# Side-chain changes in a minibinder against DinB

The target was the bacterial damage-inducible protein DinB.

Target sequence: MAEMTAEQAHALLHNFFLGSMKNESRTTKKILEAVPADKGSYQPDACAKSAIELARHIAVADNFFIESVLNGVFNPGSVTIPENVKTPAEIATWYEQTYAKNFDALTKATGDQLIKIIELRGLFQQPAILFLQFGLLHAIHHRGQLSTYLRPMGSKVPAIYGESYDSALAKKAAQAQA

Starting binder sequence: SSEEDEYVMDQMFKDNQEFVEAAMKGYTMKELIAFLQEKIDEVEAKAGKNPAGKEFIALLKNQKANLEEAEAKS

A model of the two together, with the target as the first chain:
Amino acid sequence: MAEMTAEQAHALLHNFFLGSMKNESRTTKKILEAVPADKGSYQPDACAKSAIELARHIAVADNFFIESVLNGVFNPGSVTIPENVKTPAEIATWYEQTYAKNFDALTKATGDQLIKIIELRGLFQQPAILFLQFGLLHAIHHRGQLSTYLRPMGSKVPAIYGESYDSALAKKAAQAQA
Amino acid sequence: SSEEDEYVMDQMFKDNQEFVEAAMKGYTMKELIAFLQEKIDEVEAKAGKNPAGKEFIALLKNQKANLEEAEAKS
Repeated sequence: MAEMTAEQAHALLHNFFLGSMKNESRTTKKILEAVPADKGSYQPDACAKSAIELARHIAVADNFFIESVLNGVFNPGSVTIPENVKTPAEIATWYEQTYAKNFDALTKATGDQLIKIIELRGLFQQPAILFLQFGLLHAIHHRGQLSTYLRPMGSKVPAIYGESYDSALAKKAAQAQA
Repeated sequence: SSEEDEYVMDQMFKDNQEFVEAAMKGYTMKELIAFLQEKIDEVEAKAGKNPAGKEFIALLKNQKANLEEAEAKS
């Protein structure tokens, strides 16, 4: 029966995950920074997370998935944002600094750490490394939600994986002035 | 709308499970590259204009490019 070896997991981390995780973290930081300081309470309806709640969730979850791989276990609530980090800009800075520390630690993880079978919510049991993909998908999902809040809050949507409508307009305006 | 967004989310998690199966079987870099291209084509055909679909495609393309670079160096 085929199973992932420590050597395969180490190669997958370095050749597949680290590069994309770094790129996605930069996009996530841009989206967090785009939340206006005075619009954190915005929510599209009463059942939705507010902009600031969603920003905090995104920042915590990205770091939580890395730390869970490093620790070899999921401990809900183990990653928290310090009480003095309150504004969207402060959350984005905290996210960037914390993610950089966790990313650096992840680059040093052994293949044995990466293949440890860990469990998420009693439903998903797999080598720890494979939860990094779930974490990337989770970030894309919630980052997409936050992006839909930006225009109603009066913010510009950053370019994500190419041109946004706003970045295309800025580019055309700059070209016209040249 | 919510129906198109729900489809993209379902597809993302289905593709994640297929990815897990491929990785557990010990697919080579060439095999993973081909797997990612198949998923990119599938999402482009079904959800290529959806914002979440575009982000998913961009992630898969980045992961494919990283593998291609690593495979070329080996």

All structures and binding outcomes here were predicted by computation; none was measured in an experiment.

Variant 1. Binder Ala23, in helix 1, was mutated to Phe. The alanine had only grazed target Met4, Leu12 and Leu130. The variant scored far below the starting sequence, which remained the working design. No reliable binding arrangement emerged, perhaps because an aromatic ring was too large for the space.

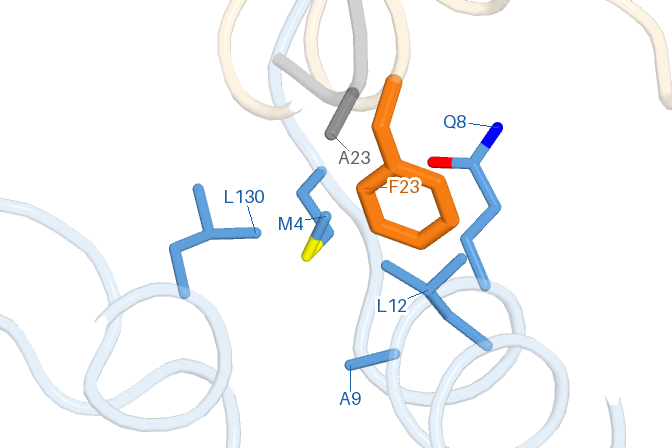
Ala23 to Phe, overlaid on the earlier pose near target Met4, Leu12 and Leu130, with the old side chain gray, the new one orange and target residues blue. Throughout, dashed lines are the polar contacts of just the one model drawn; some don't hold up in repeat predictions, and the text doesn't count them.

Variant 2. Binder helix 3 took two mutations, Asn66 to Met and Ala70 to Lys. Asn66 had brushed target Asn15, Phe16, Gly19 and Ser20, while Ala70 rested against target Asn15. The pair was predicted to impair binding severely and was dropped. The binder could not be placed with confidence, and neither mutation could be blamed individually.

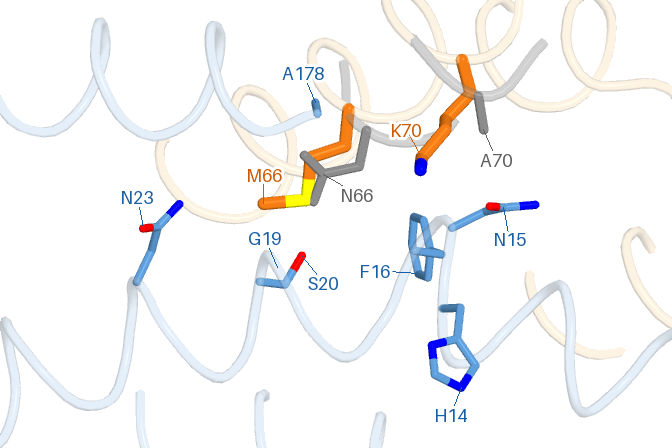
Asn66 to Met and Ala70 to Lys, near target Asn15, Phe16, Gly19 and Ser20.

Variant 3. Gln63 to Tyr replaced a binder helix 3 residue that lay against target Phe16 and Ser20 and hydrogen-bonded to Gln133. Predicted to be very harmful, it was discarded. The modelled complex was uncertain; a rigid ring probably could not reproduce glutamine's fit and hydrogen bond.

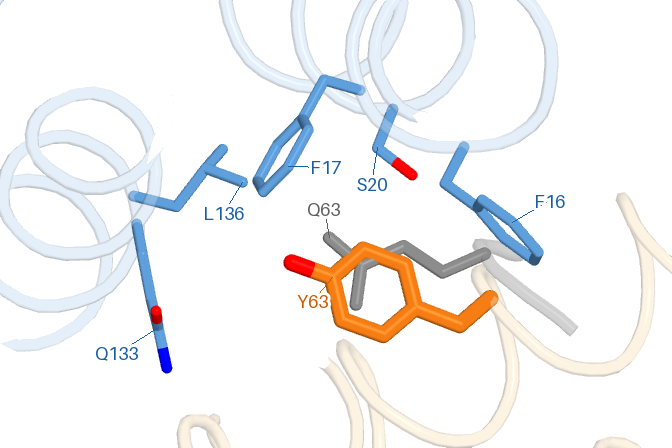
Gln63 to Tyr, with target Phe16, Ser20 and Gln133.

Variant 4. Glu55 to Gln and Asn66 to Gln were combined in binder helix 3. Glu55 had formed a salt bridge with target Arg143 and touched Ile140 and Tyr161, whereas Asn66 made only glancing contacts. The pair was predicted to be harmless but offered no gain, and was not kept. Gln55 still met target Ile140 and hydrogen-bonded to Arg143, and Gln66 hydrogen-bonded to the backbone of target Gly19 and Ser20. The effects may have been small, or may have cancelled.

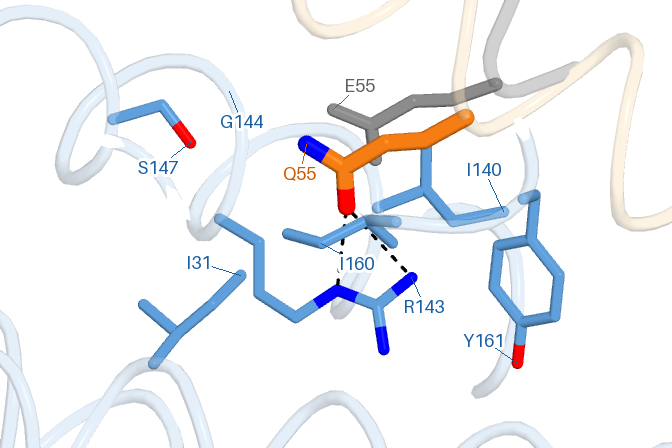
Glu55 to Gln, with target Ile140, Arg143 and Tyr161.

Variant 5. Binder Ala23, just within reach of target Met4, Leu12 and Leu130, was mutated to Val. This was expected to enhance affinity, and the variant became the working design. Valine nestled against all three residues, and elsewhere binder Lys54 gained a salt bridge to target Glu163. A small branched side chain likely filled a hydrophobic space too roomy for alanine and too tight for phenylalanine.

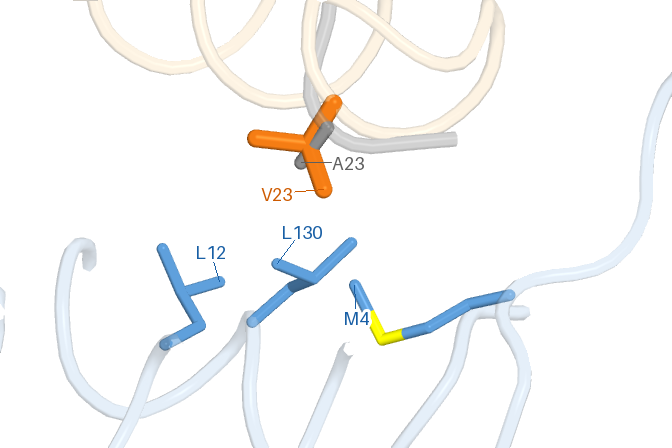
Ala23 to Val, among target Met4, Leu12 and Leu130.

Variant 6. Binder helix 1 received Phe19 to Leu and Val20 to Trp. Phe19 had contacted target Phe16, Phe17 and Gln133, and Val20 had met target Gln126 and Leu130. Scoring far below the working design, the variant was set aside. Leu19 missed target Phe17, Trp20 added target Pro127, and the binder shifted, its Val23 and Met24 losing target Leu130. The missing ring, the added bulk or both may have unseated the helix.

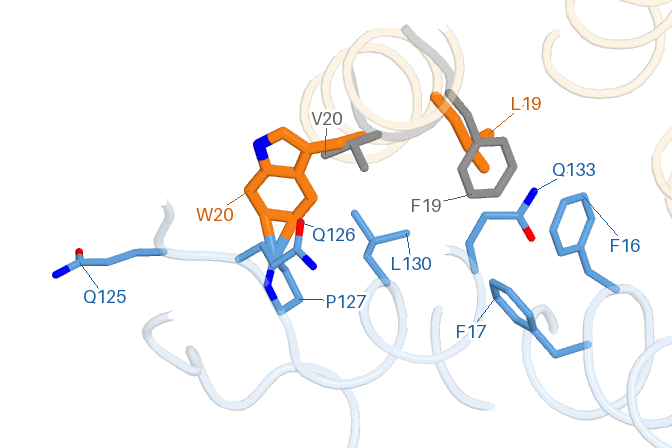
Phe19 to Leu and Val20 to Trp, with target Phe16, Phe17, Pro127 and Leu130.

Variant 7. Pro51 to Glu altered a binder helix 3 position with no persistent target contact. It was predicted to be helpful and was carried forward with Val23. Glu51 made no lasting contact either, while the binder shifted and lost the salt bridge from its Lys54 to target Glu163. The contacts did not explain the gain, though removing proline, which lacks a backbone amide hydrogen, may have favored the helix.

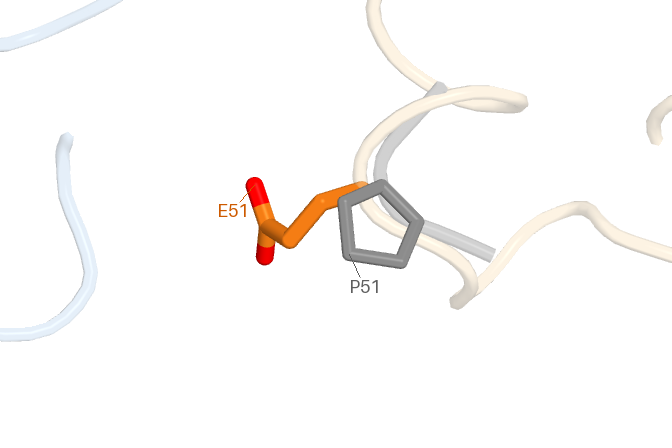
Pro51 to Glu, with no target residue close enough to draw.

Variant 8. Binder Leu60, in helix 3 and without consistent target contact, was mutated to His. A large reduction in affinity was expected, so leucine stayed. His60 skimmed target Gln133 and Leu137, and other contacts rearranged, with binder Asn16 leaving target Leu137 and binder Leu67 leaving target Asn15. Leucine may have supported the binder's own packing in a way that the more polar histidine could not.

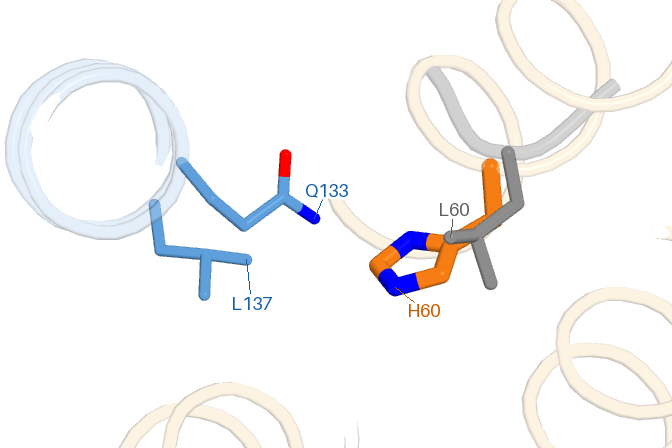
Leu60 to His, near target Gln133 and Leu137.

Variant 9. Val23 to Ala was paired with Met24 to Lys in binder helix 1. Val23 had sat against target Met4, Leu12 and Leu130, and Met24 against target Pro127 and Leu130. The combination was predicted to be very harmful and was rejected. Ala23 retained only Leu130, which Lys24 lost despite gaining a backbone hydrogen bond to target Met4. Thinner hydrophobic packing was a plausible cause, consistent with valine's earlier advantage, but lysine's share was unclear.

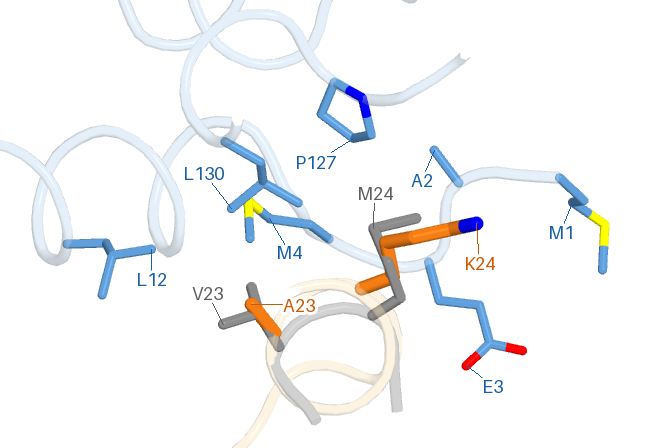
Val23 to Ala and Met24 to Lys, with target Met4, Leu12, Pro127 and Leu130.

Variant 10. Binder Met24, which leaned on target Pro127 and Leu130, was mutated alone to Tyr. The variant scored far below the working design and was not retained. Tyrosine kept both partners, and binder Asn62 and Asn66 gained hydrogen bonds to target Ser20, so the contacts left the result unexplained. Flexible methionine may have fitted this surface better than a flat ring.

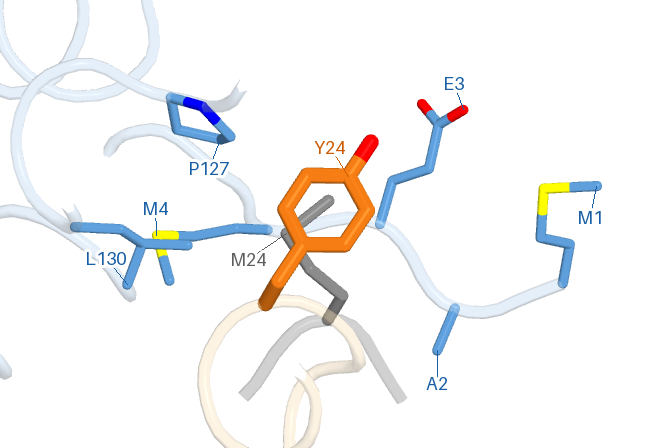
Met24 to Tyr, beside target Met4, Pro127 and Leu130.

Variant 11. Binder Asn66, lightly touching target Asn15, Phe16, Gly19 and Ser20, was mutated to Gln on its own. Predicted binding was essentially unchanged, and asparagine stayed. The longer side chain reached target Gly19 and hydrogen-bonded to its backbone. Such a bond may gain little when it merely replaces bonds to water.

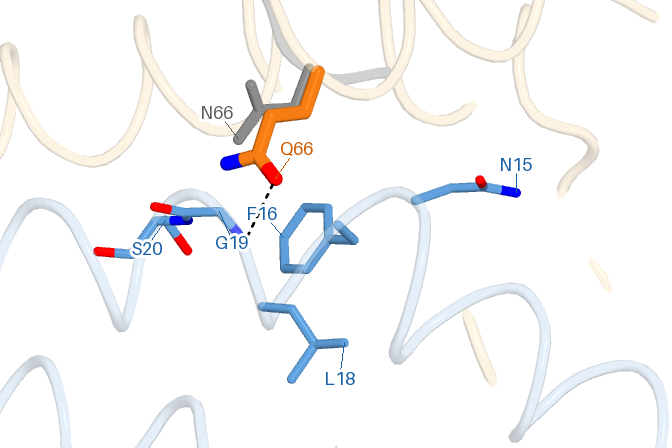
Asn66 to Gln, with target Asn15, Gly19 and Ser20.

Variant 12. Met24 to Ala and Asn62 to His changed binder helices 1 and 3. Met24 had covered target Pro127 and Leu130, and Asn62 had touched target Ser20. Together they were expected to reduce affinity sharply, and neither was kept. His62 hydrogen-bonded to target Ser20 and reached Asn23 and Tyr165, but the binder moved, Ala24 met only target Met1, and binder Val23 lost target Leu12. Lost hydrophobic packing may have outweighed the additions, although neither mutation was tested alone.

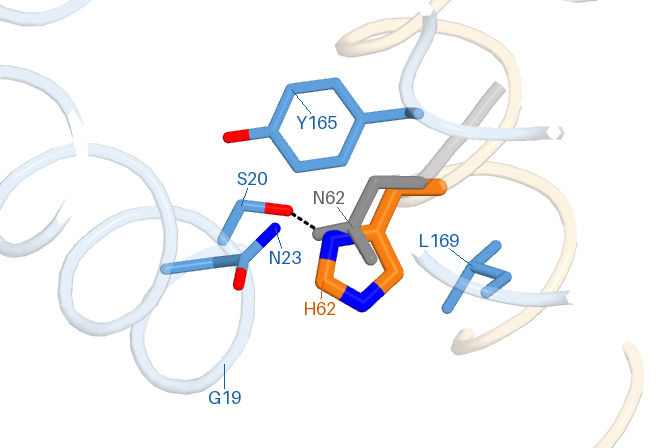
Asn62 to His, near target Ser20, Asn23 and Tyr165.

Variant 13. The binder took Phe13 to Met in helix 1 and Ala52 to Leu in helix 3. Neither old residue consistently touched the target in the working design. The pair was predicted to improve binding and was carried forward. Met13 settled against target Phe134, and Leu52 against target Ile140. Broader hydrophobic coverage was the likely benefit, though the credit could not be divided.

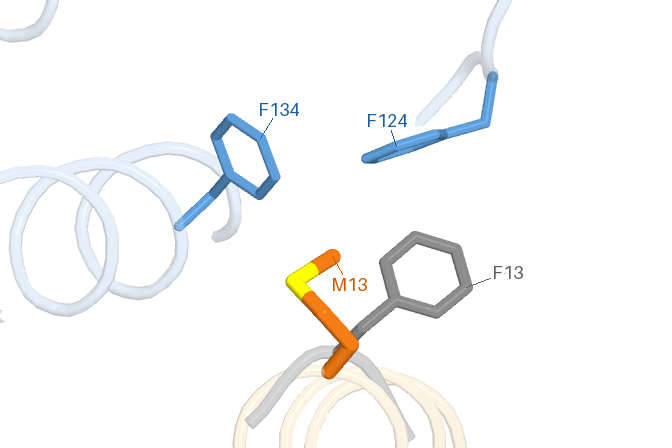
Phe13 to Met, with target Phe124 and Phe134.

Variant 14. Phe56 to Leu accompanied Gln63 to Phe in binder helix 3. Phe56 had pressed against target Leu137, while Gln63 contacted target Phe16 and Ser20 and hydrogen-bonded to Gln133. Predicted binding was severely impaired, leaving the working design unchanged. No dependable pose was found. This echoed Gln63 to Tyr and suggested that rings fitted poorly there, though Leu56 may also have contributed.

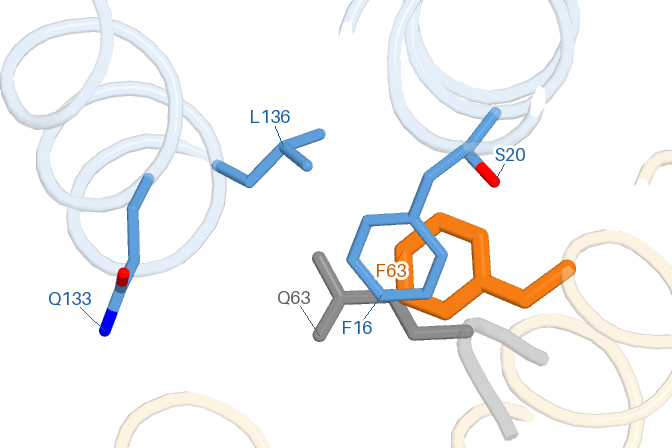
Gln63 to Phe, with target Phe16, Ser20 and Gln133.

Variant 15. Binder Phe19, which lay against target Phe16, Phe17 and Gln133, was mutated to Glu. The mutation was predicted to be very harmful and was discarded. Glu19 hydrogen-bonded to target Gln133 but lost Phe17, and binder Val23 and Met24 both lost target Leu130. Similar losses had accompanied Leu19, suggesting that the ring helped seat helix 1; a charge beside the target's aromatic residues was probably costly too.

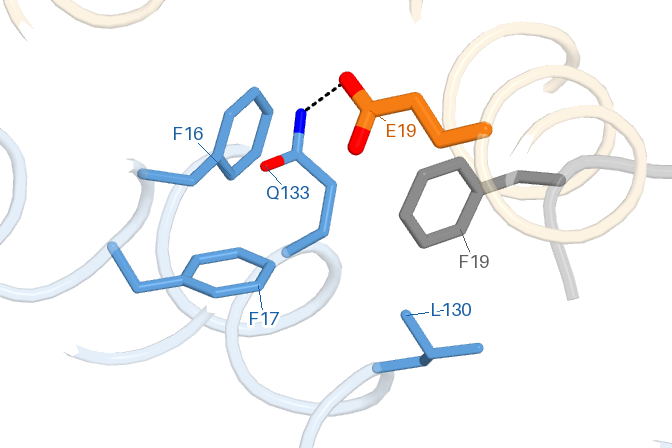
Phe19 to Glu, with target Phe16, Phe17, Leu130 and Gln133.

The best design was variant 13, which scored far above the start and carried Phe13 to Met, Ala23 to Val, Pro51 to Glu and Ala52 to Leu.

Final binder sequence: SSEEDEYVMDQMMKDNQEFVEAVMKGYTMKELIAFLQEKIDEVEAKAGKNELGKEFIALLKNQKANLEEAEAKS

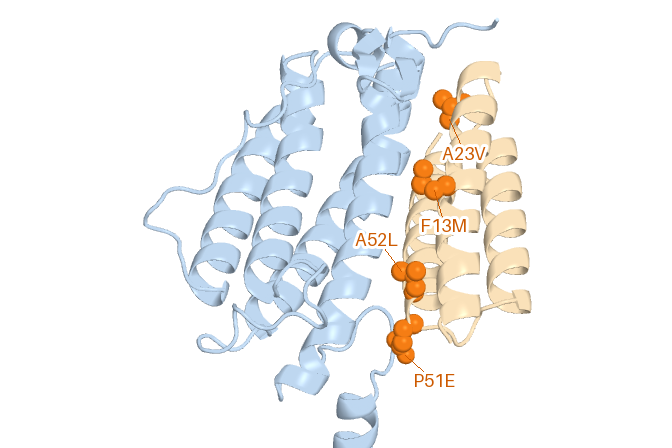
The final complex, with the target pale blue, the binder pale orange and side chains that differ from the start as orange spheres.

The predictions favored closely fitted hydrophobic side chains along binder helices 1 and 3. In helix 1, that meant an aromatic residue at 19 against target Phe16 and Phe17, a small branched one at 23 among target Met4, Leu12 and Leu130, and methionine at 24 against target Pro127 and Leu130. Binder Met13 and Leu52, favored as a pair, added packing on target Phe134 and Ile140.

In binder helix 3, the predictions favored glutamine at 63, hydrogen-bonded to target Gln133, along with leucine at 60 and glutamate over proline at 51. Binder Phe56 and Leu59 covered target Leu136, Leu137 and Ile140 between them, and binder Glu55 paired with target Arg143, although none of these three was varied alone.

The predictions argued against aromatic rings at binder positions 23, 24 and 63, a negative charge at 19 and histidine at 60. Extra hydrogen bonds around target Gly19 and Ser20 brought no evident predicted benefit.